# Swaps in a minibinder against a DUF5678 domain-containing protein

The target is a DUF5678 domain-containing protein from unclassified Candidatus Altiarchaeales.

Target sequence: MESYLNIHEGALKDFREDVKYFIDHKDELTEKYPNNWVGIYHHRVVGVNKDLNTLIGDLAKHGISPGKAVVEYLSTKETIMIL

Starting binder: DSKVKIEYIDVEGEEYEVIIEKRKERNKKYDLDYDIIRVSALDKKGKIVESFTGVVFYDKDGTEEALEKLEELEKEAIKEMIERLKEKKKKKKQ

All structures and binding changes here are computed from predicted interfaces, and none is measured.

## Helix, strand and loop contacts

Take E80D first: it is predicted to bind the target better than the starting design. This position on the binder's helix rests against target I23 with either acid. The shorter aspartate may fit more neatly, but the contacts don't explain the gain; the only additions elsewhere bring like charges together. This design becomes the reference.

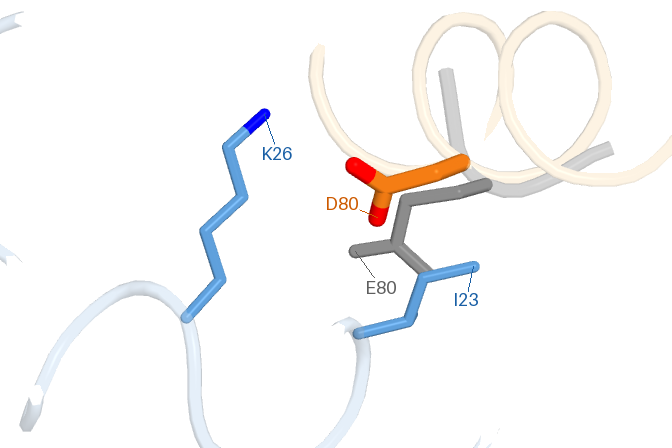
E80D near target I23 and K26, with the old side chain gray, the new one orange and target residues blue. These views use one predicted model apiece and draw its polar contacts as dashes; some don't hold up in repeat predictions, and the text doesn't count them.

With G54S, the model gives a tighter binder than the reference. The glycine, on the binder strand that pairs with the target, only grazes target V71 and E72. Serine hydrogen-bonds to E72 and to the backbone of V71, so a small polar group probably makes use of partners already within reach. The reference now carries E80D+G54S.

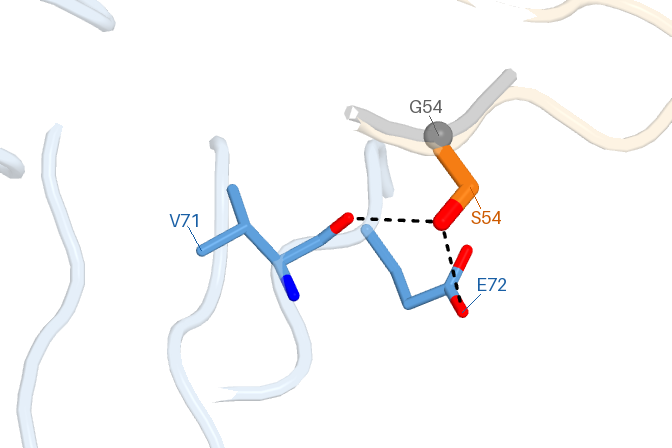
G54S beside target V71 and E72.

For I48F, predicted binding deteriorates relative to the reference. The binder's loop isoleucine lies against target E78, T79 and I80. Phenylalanine loses I80, and binder S54 loses its bond to the target backbone. A flat ring seems to suit this spot less than a compact, branched chain, and I48 stays.

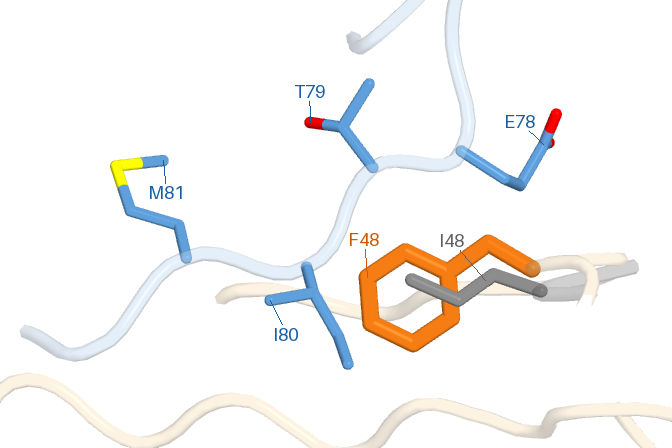
I48F with target E78, T79, I80 and M81.

The L85I design is expected to bind about the same. Neither side chain at this position on the binder's helix has a lasting contact with the target, so the swap has little to act on and is not kept.

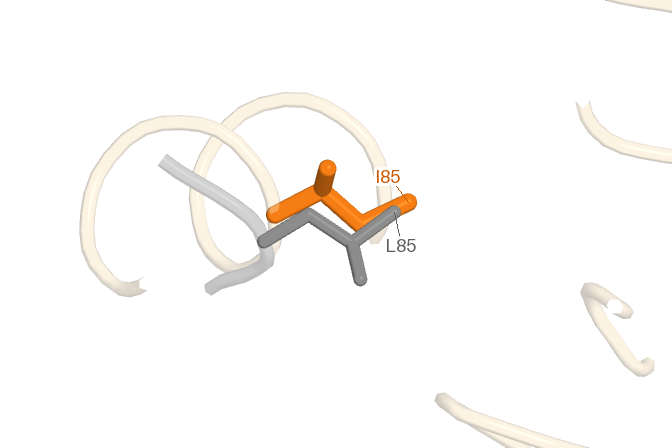
L85I, with no target residue near enough to draw.

## Hydrophobic patches and their margins

Y30Q+L73F comes out as a far looser binder in the prediction. The binder's loop tyrosine covers target I56, G57 and A60, while glutamine reaches only I56. On the binder's helix, L73 sits against target F15 and V19, but phenylalanine merely brushes V19 and target E72. Both patches lose packing, so either swap could be responsible, and both are dropped.

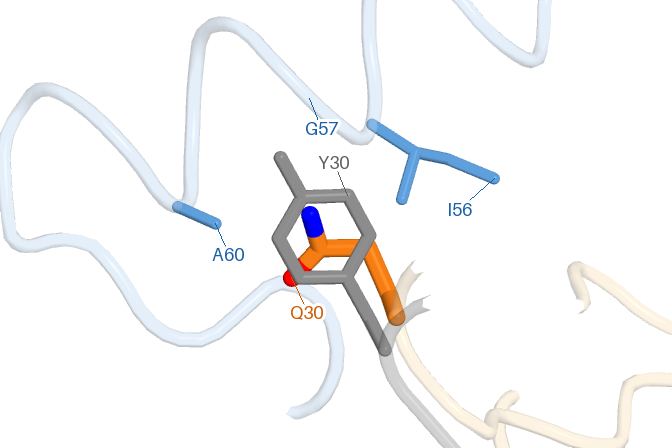
Y30Q with target I56, G57 and A60.

With E68L, computed binding holds about level. The glutamate on the binder's helix hydrogen-bonds to target H8 and leans on target L12; leucine keeps only the L12 contact. Perhaps the greasier side chain offsets the lost bond, or that bond is worth little. The reference keeps E68.

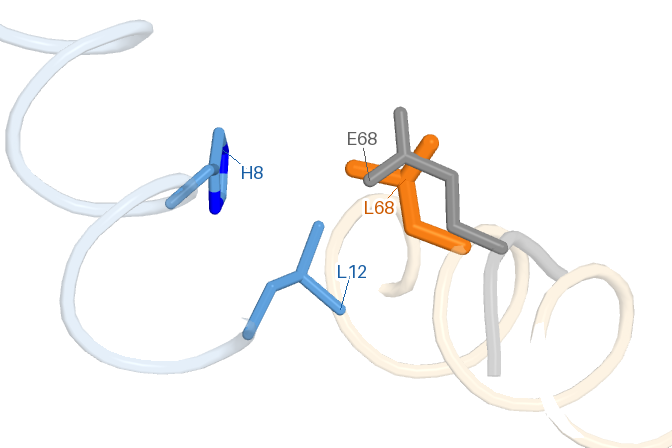
E68L beside target H8 and L12.

S2Y should bind about as well as the reference, according to the model. Serine on the binder's first strand hardly reaches target L83, and tyrosine settles against it. L83 ends the target chain and may be too mobile to reward extra packing. The swap is set aside.

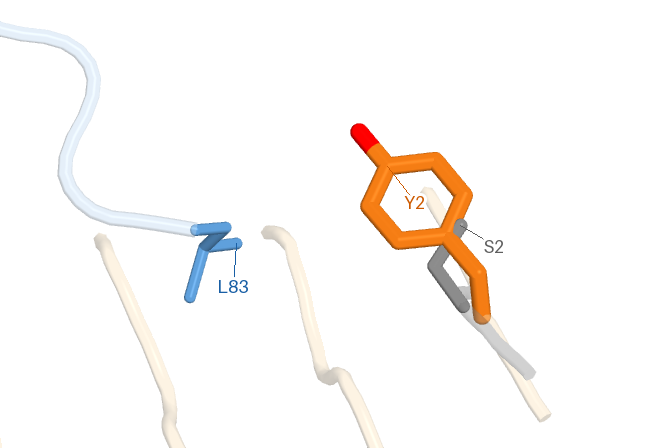
S2Y next to target L83.

F57L+E68R yields a much weaker predicted binder. F57, on the binder's pairing strand, spans target I56, P66, G67 and V71, whereas leucine holds only I56. Arginine at binder position 68 retains target L12 but gives up the bond to H8. Since E68L loses that bond at no clear cost, I suspect the missing ring, though the charge reversal could also matter. Neither swap is kept.

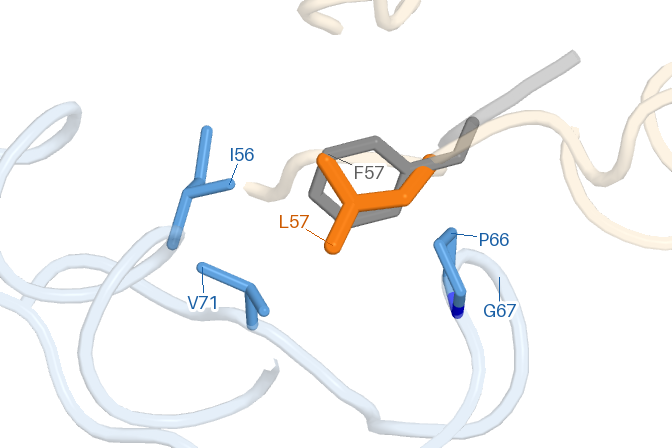
F57L with target I56, P66, G67 and V71.

## The target's C-terminal tail

For R23H, modelled binding is essentially unchanged. The arginine on the binder's second strand lies against target L83, and the shorter histidine finds no stable partner, while binder K69 picks up target L12. As with S2Y, contact with the target's last residue appears to count for little. R23 remains.

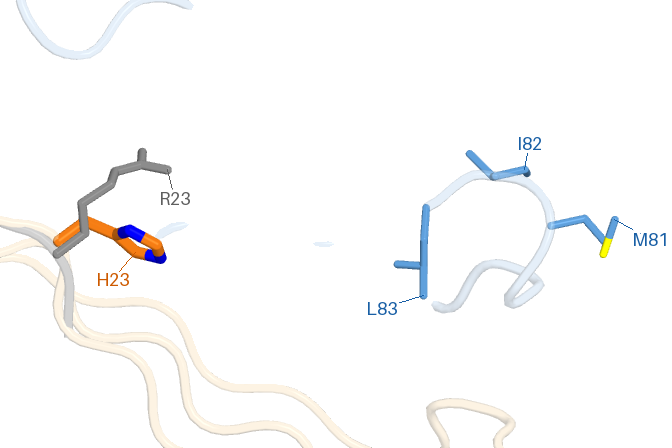
R23H near target M81, I82 and L83.

R38S is also predicted to bind about the same. Arginine on the binder's third strand packs against target I80 and M81, and serine is too short to maintain either contact. That packing looks dispensable, but removing it brings no benefit, so the reference stands.

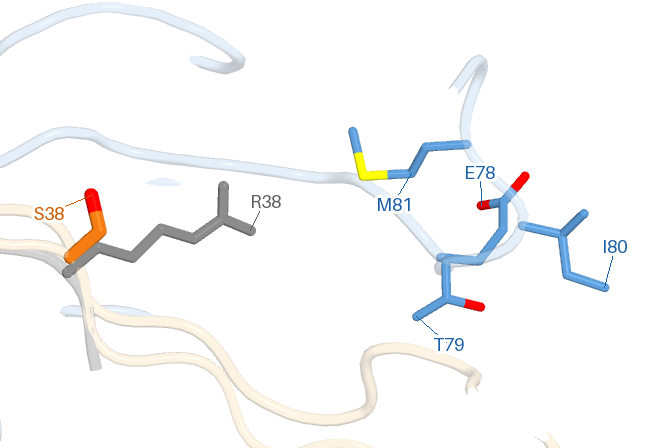
R38S with target E78, T79, I80 and M81.

## The pairing strand and the helix

F52A+E72I gives a binder computed to be tighter than the reference. On the binder's strand, F52 packs against target F22 and E72, while alanine only skims target K26. On the binder's helix, E72 forms a salt bridge with target R16; isoleucine gives that up, keeps the packing against R16 and adds target F15.

Elsewhere, binder D59 gains a hydrogen bond to target S65 and binder K69 meets target L12, although S54 loses its bond to the target backbone and T53 and F57 shed some packing. Better hydrophobic cover of F15 is plausible, as is relief of crowding at position 52, but neither swap is tested alone. Both join the reference.

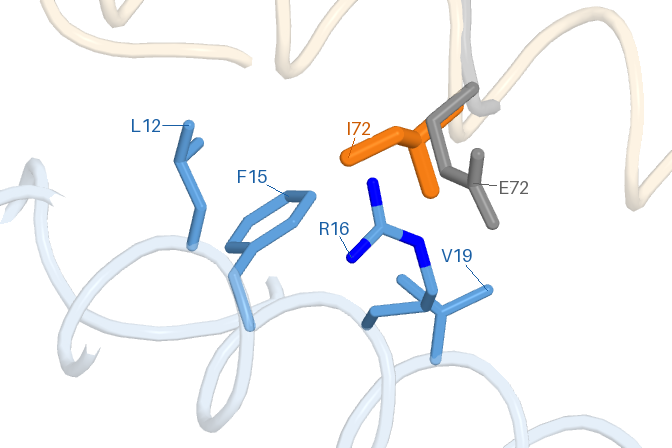
E72I with target L12, F15, R16 and V19.

With F57L alone, predicted binding deteriorates. In this reference the binder's ring touches target L52, I56 and P66. Leucine loses L52, and binder N27 and Y30 both slip off target I56. The ring probably fills this hydrophobic patch and helps seat its neighbours, which also fits the earlier F57L+E68R result. F57 stays.

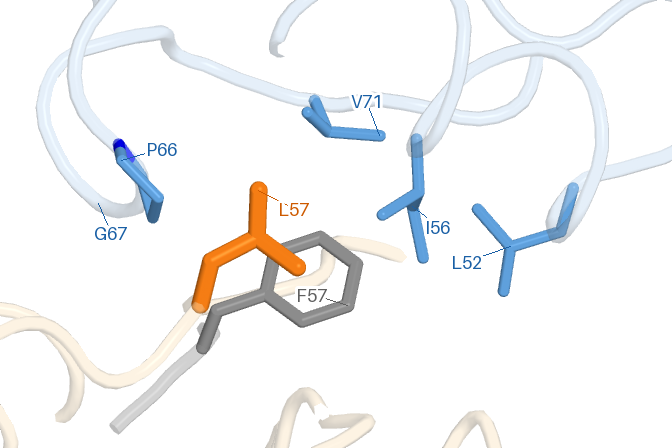
F57L with target L52, I56, P66, G67 and V71.

## The loop over target I56 and the periphery

The Y30F+E71D design is expected to bind about the same. The binder's Y30 now touches only target I56, and phenylalanine extends that to N53 and G57. Position 71 on the binder's helix has no persistent contact with either acid, while binder R38 lets go of the target's tail. The pair is not adopted.

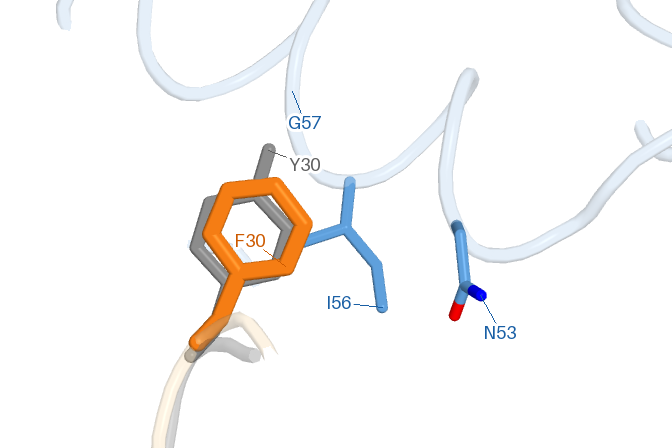
Y30F with target N53, I56 and G57.

Y30F by itself is about as tight a binder as the reference in the model. The ring again lies across target N53, I56 and G57. The tyrosine hydroxyl therefore seems unnecessary, yet the wider contact earns no clear gain, and Y30 is retained.

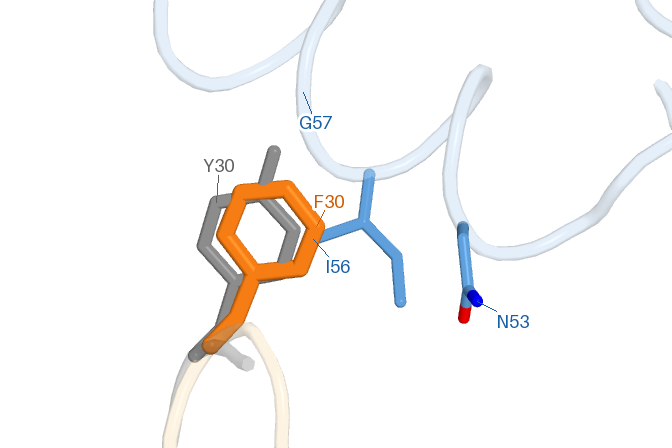
Y30F on its own, beside target N53, I56 and G57.

For Y16F, computed binding stays much as it is. Neither ring, on the binder's second strand, engages the target. Binder R38 and T53 lose some contacts with the target's tail, again suggesting that these are loosely held. The reference is unchanged.

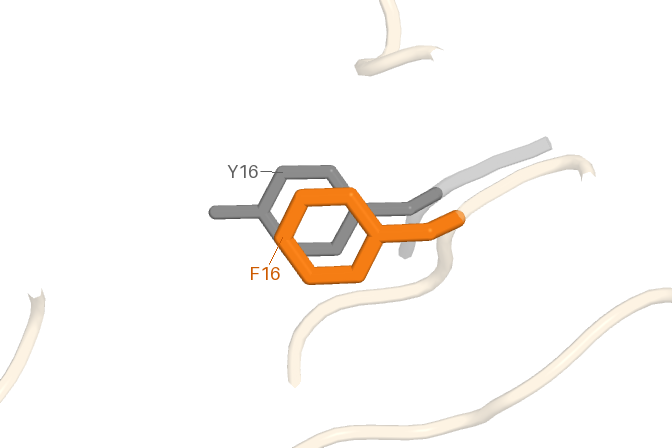
Y16F, with no target residue within drawing range.

K47N is predicted to bind about equally well. This binder loop position makes no regular contact as lysine or asparagine, so removing the charge has little to disturb. The bond from binder D59 to target S65 disappears without evident cost, which argues against its being essential. K47 stays.

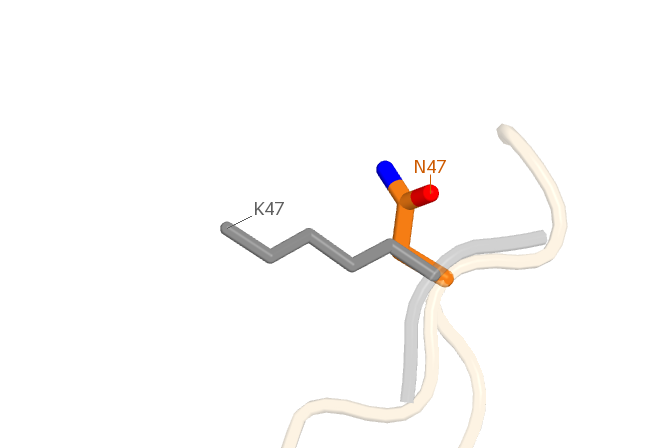
K47N, with no target residue close enough to show.

R23K produces a binder modelled to be on a par with the reference. The arginine only just reaches target L83 here, and lysine has no settled contact. Binder R38, I48 and T53 also lose some hold on the tail. With histidine tolerated too, position 23 looks permissive, and the swap is left out.

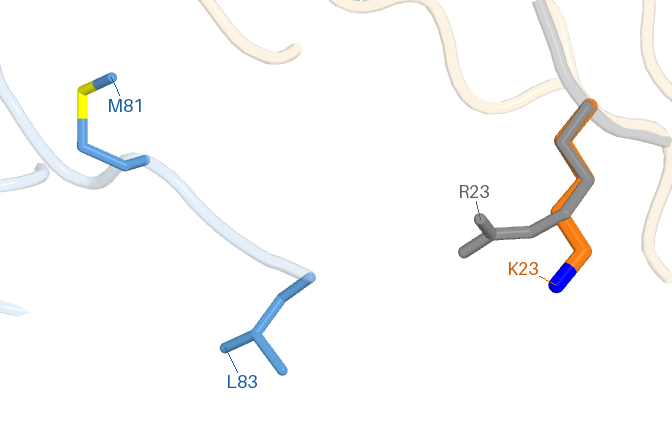
R23K near target M81 and L83.

With Y30F+E68L, predicted binding barely moves. The binder's phenylalanine covers target I56 and G57, and its leucine keeps target L12 while forfeiting the bond to H8. Each swap is neutral alone, and combining them reveals no hidden benefit. Neither is carried forward.

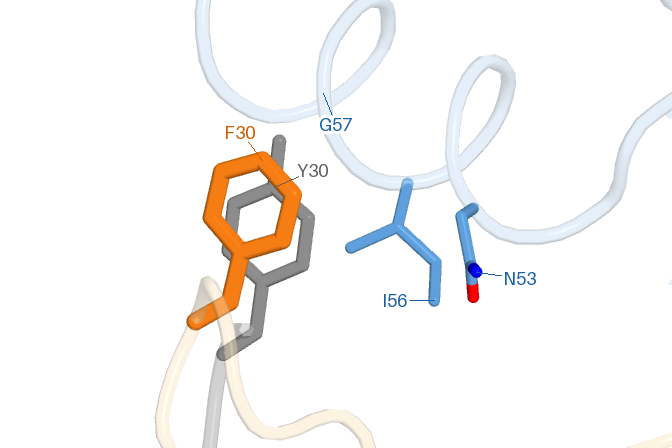
Y30F, from the Y30F+E68L design, with target N53, I56 and G57.

## The helix against target V19

E76P is predicted to bind far worse. Glutamate and proline both touch target V19, so the local contact says little. But proline has no backbone NH to donate, and in the middle of the binder's helix it probably distorts the shape. Despite some new packing elsewhere, binder S51 loses its backbone bond to target K26 and D59 its bond to target S65, consistent with a shifted fit. E76 stays.

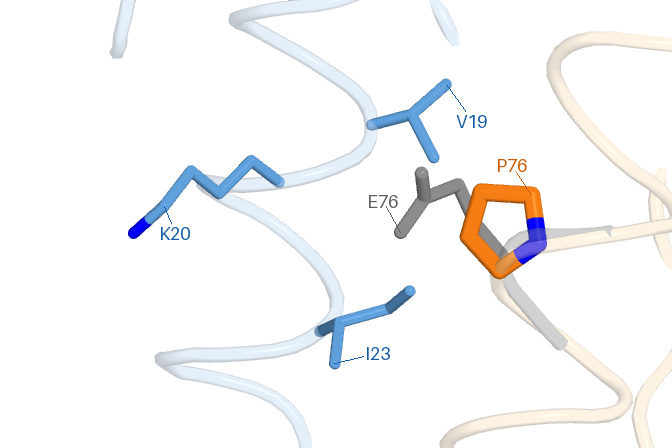
E76P with target V19, K20 and I23.

## What this target wants

The best design is E80D+G54S+F52A+E72I, predicted to bind far better than the start, with a confidently modelled interface.

Final binder: DSKVKIEYIDVEGEEYEVIIEKRKERNKKYDLDYDIIRVSALDKKGKIVESATSVVFYDKDGTEEALEKLEILEKEAIKDMIERLKEKKKKKKQ

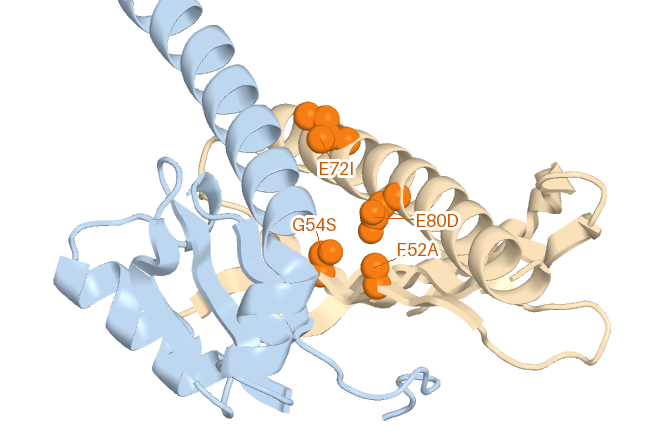
The whole final complex, with the target pale blue, the binder pale orange and side chains that differ from the start as orange spheres.

The predictions favor a binder strand that pairs with the target's, T53 and V55 making backbone hydrogen bonds to target Y73 and V71. Between them, a small polar serine at binder position 54 reaches target E72. The binder's F57 is best left aromatic against target L52, I56 and P66, and either tyrosine or phenylalanine serves at binder position 30, over target I56. Binder position 48 prefers branched isoleucine to a ring.

They also favor an unbroken binder helix along the target's, with aliphatic I72 and L73 against target F15 and the shorter acid, D80, beside target I23. The support for I72 comes only in combination with the small A52.

The swaps to avoid, on these predictions, are proline within that helix, leucine at 57, phenylalanine at 48 and the Y30Q+L73F pair. Changing contacts with the very end of the target's tail, or making mild swaps away from the interface, is expected to achieve little.